Designing a nanobody against NarL

The target is a segment of NarL, a bacterial response regulator for nitrate and nitrite. Its site combines helical residues, including Q24, T59, E60, I62, M63, I66 and E67, with loop residues such as G25, N57 and L73.

Target sequence: MATRPGSIDELTPREMDVLRLLGQGLPNRQIAARLDINERTVKYHVSAILAKLEASNRTEAIMRAIERGLITLEG

Starting nanobody: EVQLVESGGGLVQAGESLRLSCAASGSLSNIKFTGWYRQPPGKQREGVAAILNNGLPLYAESVKGRFAISKANAKNTVYLQMNSLRPEDTAVYYCKVVDINGAYWGQGTQVTVSS

Computed backbone of the complex, before any changes:
């Protein structure tokens, strides 16, 4: 019937790219450089990641991502 | 059974420092991270800092430059050095360890910063 707006969604491929770089400790400007996008676009992706992982900040998001197996530190 | 014990909390004046400790007992396997969370009065628990299995420290923006996380592997202990404390840092601080088997929480230590 109706879609469920606000439901927990899988991260998009680009959001996963950003999340992996966040887990490496890179600041937004370095993420932007690595992905060949502007820093404002990185900030939008980070905001979406925070919302989807229900995290208050990027450190919490990284912790939740590792706990849920979305990223690994050795890969 | 794994137990985490936080210590080092207390009452301090704004601008002062505290060092929190999180000591783990029991068998932990392939630790993914040790993290510090805090719960301010009447608010939801939030992430503060983490030290990842590769040694990378992470900080919430609100504490970056004031807090430092470190690890003493020989003592199975993680520390949170908290400098330049502000009344807004008042909270119960909890440590969390995540390993291959699951997540473990400490009971919390109170930090109160008066102006």
């Amino acid at each position: 019937m109706a879609t469920r707006p606000g439901s927990i969604d899988e991260l998009t491929p680009r959001e996963m790219d950003v999340l992996r770089l966040l887990g490496q400790g890179l600041p937004n400007r370095q993420i932007a450089a690595r992905l060949d996008i502007n820093e404002r676009t990185v900030k939008y992706h980070v905001s979406a990641i925070l919302a989807k992982l229900e995290a208050s900040n990027r450190t919490e998001a990284i912790m939740r991502a590792i706990e849920r197996g979305l990223i690994t530190l050795e890969g | 059974e794994v137990q985490l014990v936080e210590s080092g909390g207390g009452l301090v004046q704004a601008g002062e420092s505290l060092r929190l400790s999180c000591a783990a007992s029991g068998s932990l396997s392939n630790i993914k991270f040790t993290g510090w969370y805090r719960q301010p009065p009447g608010k939801q628990r939030e992430g503060v800092a983490a030290i990842l299995n590769n040694g990378l420290p992470l900080y919430a923006e609100s504490v970056k430059g004031r807090f430092a996380i470190s690890k003493a592997n020989a003592k199975n202990t993680v520390y949170l050095q908290m400098n330049s404390l502000r009344p807004e840092d008042t909270a119960v601080y909890y440590c969390k360890v995540v390993d291959i088997n699951g997540a473990y929480w400490g009971q919390g230590t109170q930090v109160t910063v008066s102006s």

Numbering is sequential along each chain, without an antibody scheme. Every structure here, and every gain, loss or lack of change, is a computational estimate rather than a measurement. Each variant is made from the running best, initially the starting nanobody, and its mutations carry forward only if it takes that place.

1. What happens with L to D at position 56 in CDR2 and K to A at position 96 in CDR3? Result: predicted affinity decreases sharply. Binder L56 lies against target Q24 and G25, whereas aspartate only grazes G25. Alanine cannot keep K96's salt bridge to target E67. The nanobody shifts, and although its R45 now pairs with E67, its G47 loses backbone hydrogen bonds to target N57 and E60.

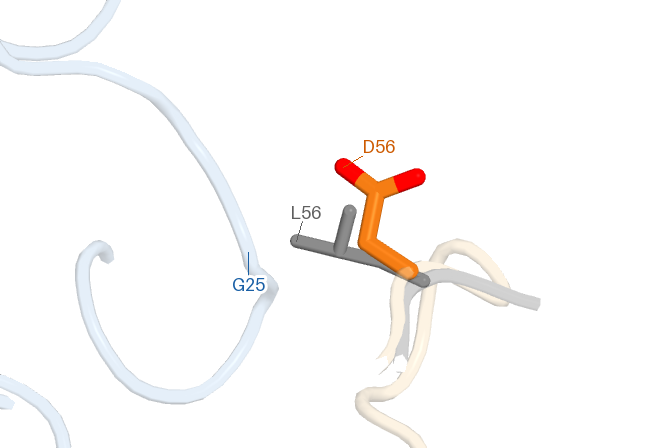
L to D at position 56 near target G25, with the old binder laid onto the new pose (old side chain gray, new orange, target blue). The close-ups each come from a single predicted structure, whose polar contacts are dashed; the text follows the consensus of the predictions, so the two can differ.

2. How do F to S at position 33 in CDR1 and Y to H at position 59 in CDR2 fare? Result: this is a much poorer predicted binder, with no reliable placement. Binder F33 covers target M63 and I66, a nonpolar patch that serine probably suits badly. Binder Y59 makes a backbone hydrogen bond to target T59, so histidine's effect is harder to read.

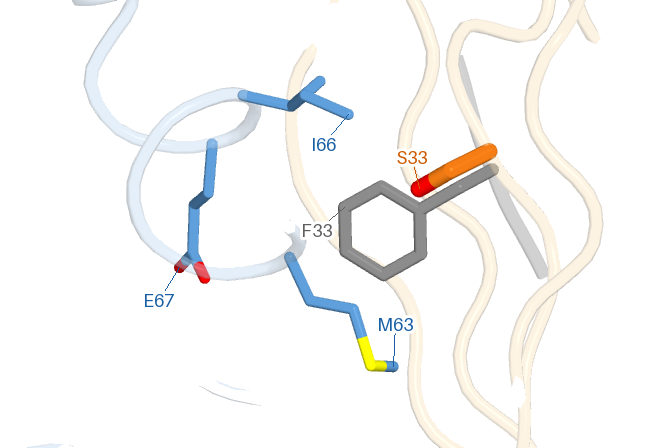
F to S at position 33, with target M63, I66 and E67.

3. What about A to R at position 50 and L to V at position 58, both in CDR2? Result: the pair is predicted to be very harmful, leaving the binding mode uncertain. Binder A50 sits against target M63, where a long, charged arginine may not fit. Valine may fall short of target T59 and I62, which L58 reaches.

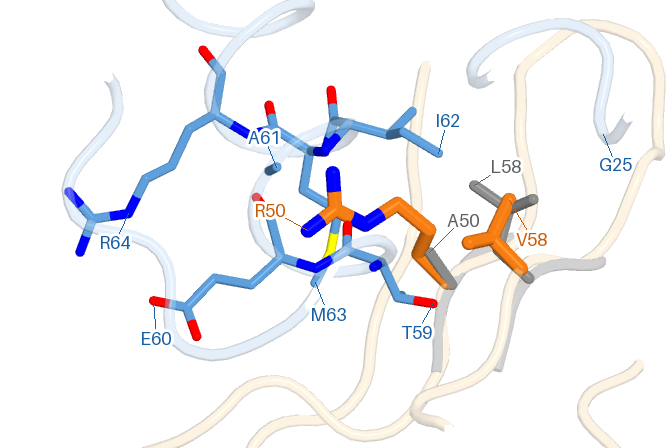
A to R at position 50 and L to V at position 58, laid onto the earlier pose near target T59, I62 and M63.

4. What follows from F to D at position 33 and L to Y at position 58? Result: the variant is far inferior by the score and has no dependable pose. Aspartate would bring charge to target M63 and I66, while tyrosine might crowd target T59 and I62. Either could be responsible.

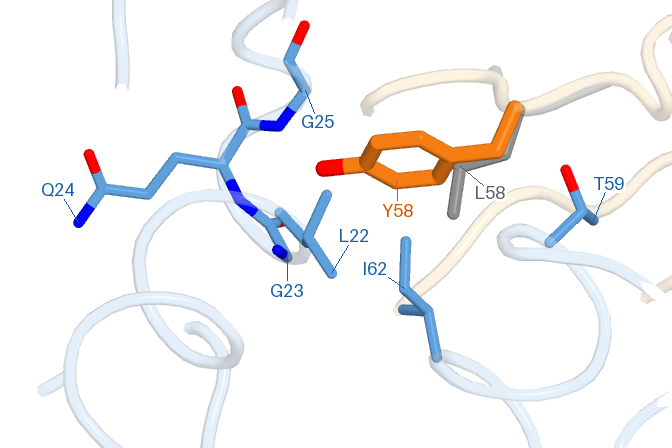
L to Y at position 58, laid onto the earlier pose near target T59 and I62.

5. And N to F at position 53 in CDR2, with L to M at position 58? Result: these mutations are expected to reduce affinity. Binder N53 rests on target L73, but the larger phenylalanine hardly meets it. Methionine keeps leucine's contacts with target T59 and I62, so flexible, nonpolar bulk seems to fit there, though it may share the blame.

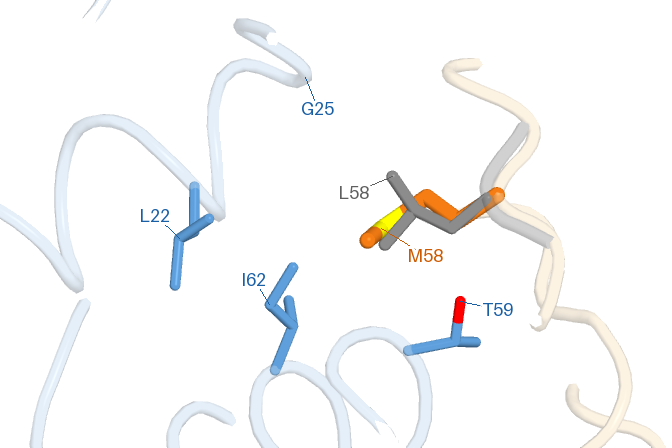
L to M at position 58, with target T59 and I62.

6. How does the nanobody respond to N to Q at position 53 and L to A at position 58? Result: predicted affinity decreases greatly, and no clear docking emerges. Glutamine lengthens the side chain beside target L73. Alanine removes most of the one against target T59 and I62, plausibly leaving a gap.

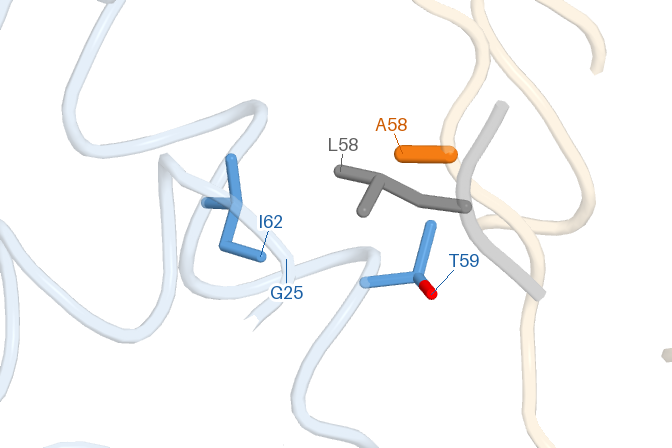
L to A at position 58, with target G25, T59 and I62.

7. What do V to F at position 98 and A to S at position 103, both in CDR3, do? Result: this is a better predicted binder and becomes the running best. Binder V98 touches only target E67, while phenylalanine also reaches nonpolar I66. Serine's hydroxyl turns a glancing contact with E67 into a hydrogen bond. Binder F33 also gains E67, though L52 loses I66. Both mutations may contribute.

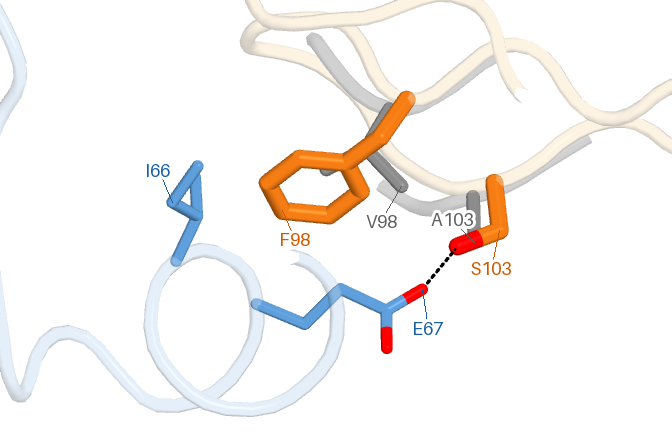
V to F at position 98 and A to S at position 103, with target I66 and E67.

8. What comes of L to W at position 52 in CDR2 and S to A at position 103? Result: the combination is predicted to be strongly harmful, and its placement is unresolved. Alanine gives up the hydrogen bond to target E67. Since the starting nanobody docks with A103, tryptophan's bulk beside target L73 is the likelier obstacle.

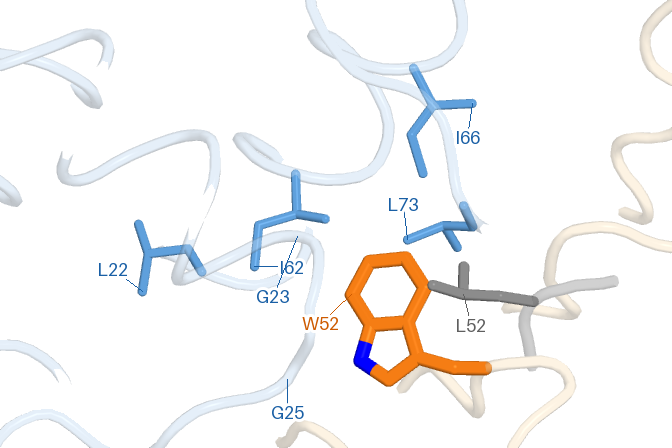
L to W at position 52, with target I62, I66 and L73.

9. How about F to N at position 33 and N to A at position 53? Result: the variant is inferior by the score. Binder F33 spans target M63, I66 and E67, but asparagine merely brushes I66 and L73. Alanine weakens the contact with L73. Binder F98 picks up M63, yet S103 loses its hydrogen bond, suggesting that the ring at 33 also supports its neighbours.

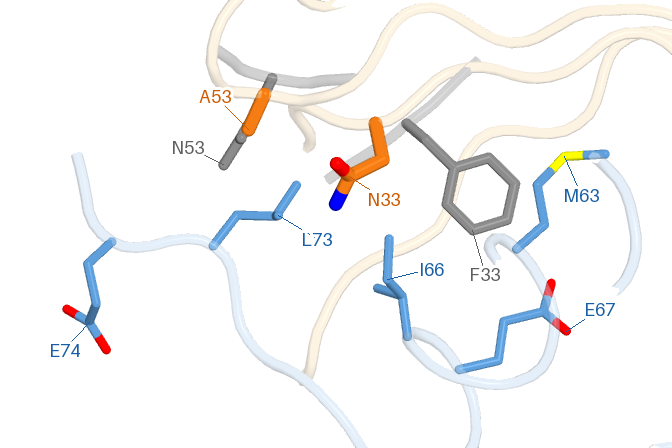
F to N at position 33 and N to A at position 53, with target M63, I66, E67 and L73.

10. What is the effect of F to P at position 33 and L to V at position 58? Result: the pair is expected to reduce affinity severely, and the model cannot settle on a pose. Proline removes the ring over target M63 and I66 and may distort CDR1. Valine again shortens the side chain facing target T59 and I62.

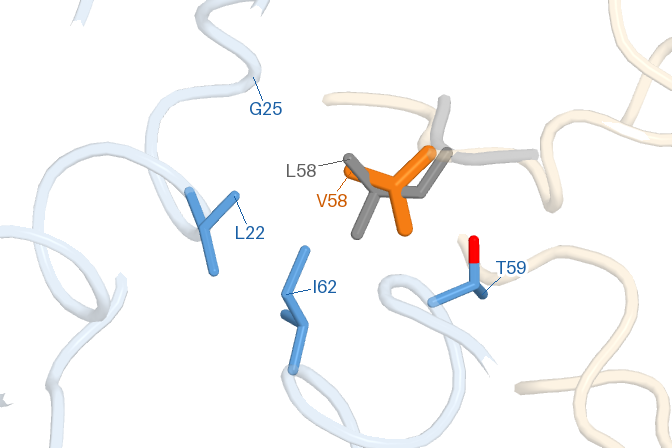
L to V at position 58, with target T59 and I62.

11. What if F to L at position 33, L to F at position 52, L to D at position 56 and K to N at position 96 come together? Result: predicted affinity decreases steeply. Binder F52 adds target I66 to its L73 contact, but L33 holds only M63, and F98 loses I66. Aspartate abandons target Q24, and the salt bridge to E67 disappears. Binder R45 gains a backbone hydrogen bond with target S56 but approaches target R64, which probably repels it.

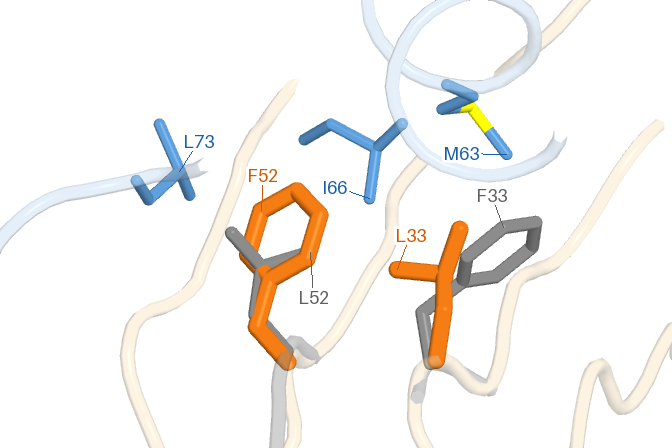
L to F at position 52 and F to L at position 33 near target M63, I66 and L73, with the old binder laid onto the new pose.

12. What about F to V at position 33, L to Y at positions 52 and 56, and Y to K at position 59? Result: this is a far poorer predicted binder, lacking a trustworthy pose. Valine offers target M63 and I66 less surface, the tyrosines add bulk by target L73 and Q24, and lysine brings charge near target T59. No single cause can be picked out.

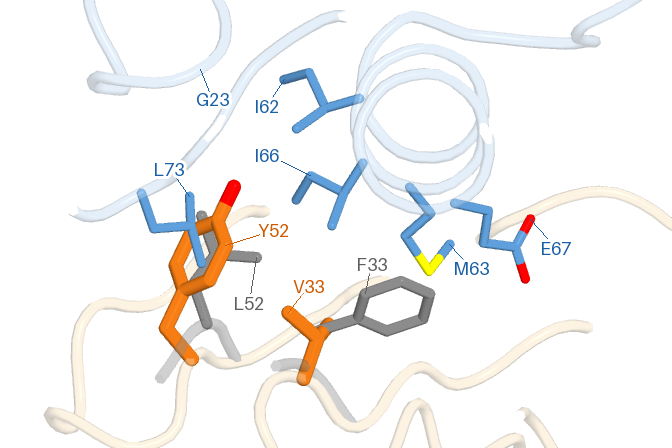
L to Y at position 52 and F to V at position 33, laid onto the earlier pose near target M63, I66 and L73.

13. How do A to S at position 50 and L to I at position 52 compare? Result: the variant is greatly inferior by the score, with no convincing arrangement on the target. Serine puts a hydroxyl against nonpolar target M63, and isoleucine branches differently beside target L73. Such small mutations may matter because the fit here is tight.

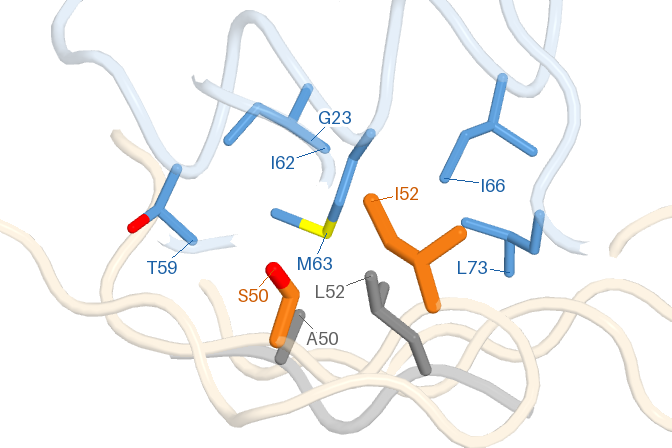
L to I at position 52 and A to S at position 50, laid onto the earlier pose near target M63, I66 and L73.

14. What happens with G to T at position 35 in CDR1 and Y to R at position 59? Result: the mutations are expected to reduce affinity substantially, and docking becomes doubtful. Binder G35 just skims target M63, perhaps leaving no room for threonine. Arginine could in principle keep the backbone bond to target T59, so that contact explains little.

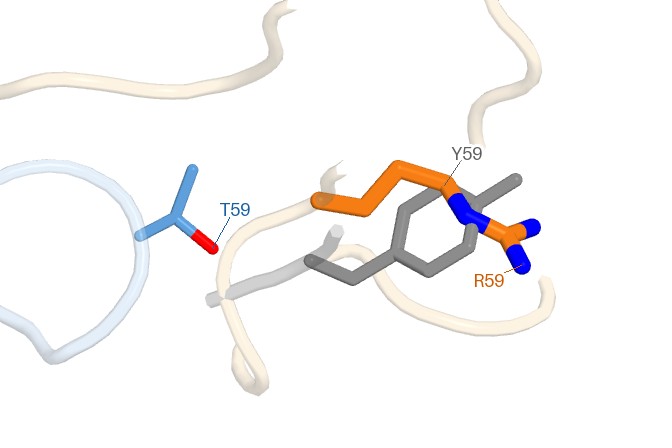
Y to R at position 59, with target T59.

15. What follows from S to L at position 29, I to V at position 31, T to S at position 34 and N to S at position 53? Result: predicted affinity increases, making this the running best. The three CDR1 positions have no lasting target contact before or after, and serine at 53 touches target L73 less than asparagine does. The contacts do not explain the gain.

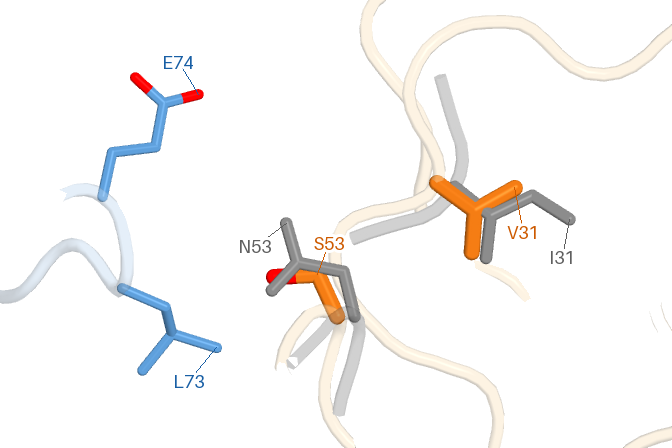
N to S at position 53 and I to V at position 31, with target L73 and E74.

16. And F to G at position 33 with S to A at position 53? Result: this pair is predicted to be highly harmful, with no well-defined complex. Glycine strips away the side chain covering target M63, I66 and E67. That seems the larger cost, since binder S53 scarcely meets target L73 and variant 9 still docks with A53.

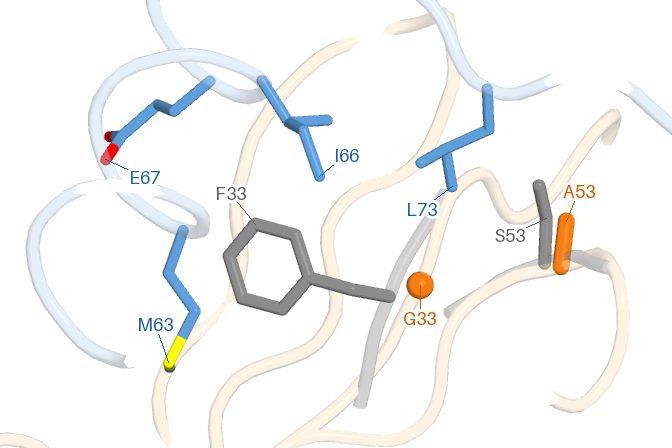
F to G at position 33 and S to A at position 53, with target M63, I66, E67 and L73.

17. What do L to S at position 29, S to T at position 34, S to N at position 53 and F to V at position 98 do? Result: these reversions give a poorer predicted binder. Positions 29 and 34 stay clear of the target, and binder N53 regains target L73. However, V98 no longer reaches target I66, and F33 loses E67. This fits a useful role for F98 without isolating it.

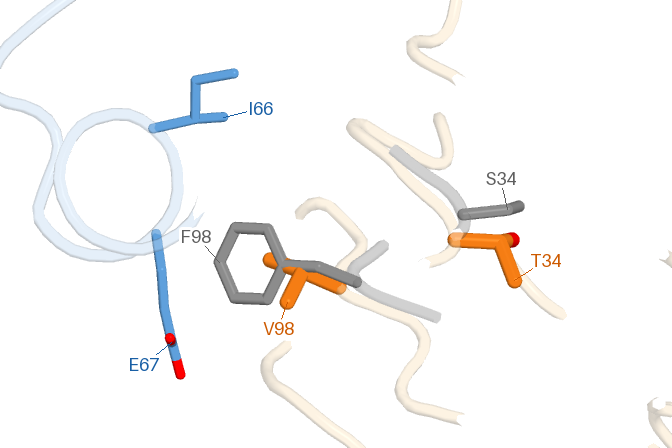
F to V at position 98 and S to T at position 34, with target I66 and E67.

18. How do N to T at position 54 and P to R at position 57, both in CDR2, fare? Result: the pair is expected to enhance affinity and becomes the running best. Binder N54 has no stable contact, whereas threonine settles against target L73, plausibly through its methyl group. Neither proline nor arginine at 57 engages the target consistently, so any contribution there is probably indirect.

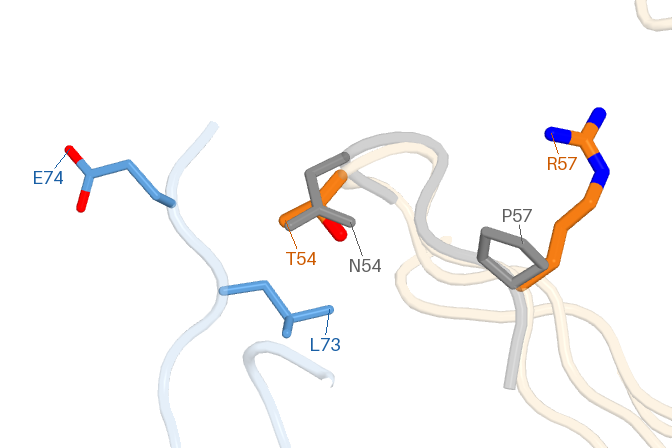
N to T at position 54 and P to R at position 57, with target L73 and E74.

Variant 18 is the overall best, carrying the mutations of variants 7, 15 and 18. It is a far better predicted binder than the starting nanobody, with a confidently modelled interface.

Final nanobody: EVQLVESGGGLVQAGESLRLSCAASGSLLNVKFSGWYRQPPGKQREGVAAILSTGLRLYAESVKGRFAISKANAKNTVYLQMNSLRPEDTAVYYCKVFDINGSYWGQGTQVTVSS

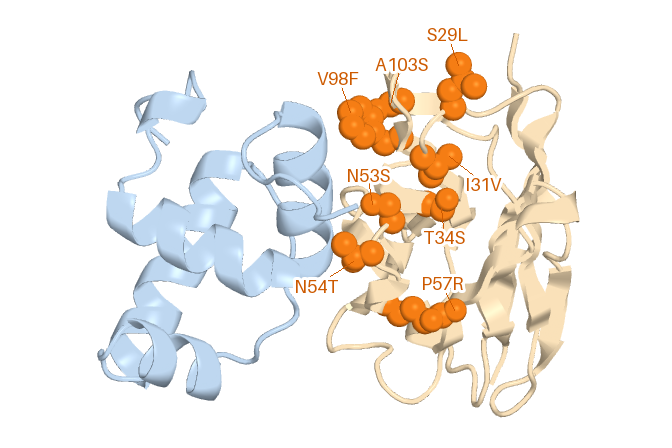
The whole final complex, with the target pale blue, the binder pale orange and side chains that differ from the start as orange spheres.

Against this target, the predictions favor aromatic cover for its M63 and I66, supplied by binder F33 and F98, with small A50 and G35 near M63. Target E67 suits a positive partner, K96, and a hydrogen bond donor, S103. Medium-sized nonpolar side chains fit the rest: binder L58 on target T59 and I62, L52 on I66 and L73, and L56 on Q24 and G25, with T54 adding contact at L73. The binder's backbone also bonds to target N57 and E60 through G47, and to target T59 through Y59 and A60.

The predictions argue against shrinking F33, removing the charge at 96, placing aspartate at 56, or replacing A50, L52, L58 or Y59 in the ways tried. Because every variant combines mutations, these preferences for individual positions remain inferences.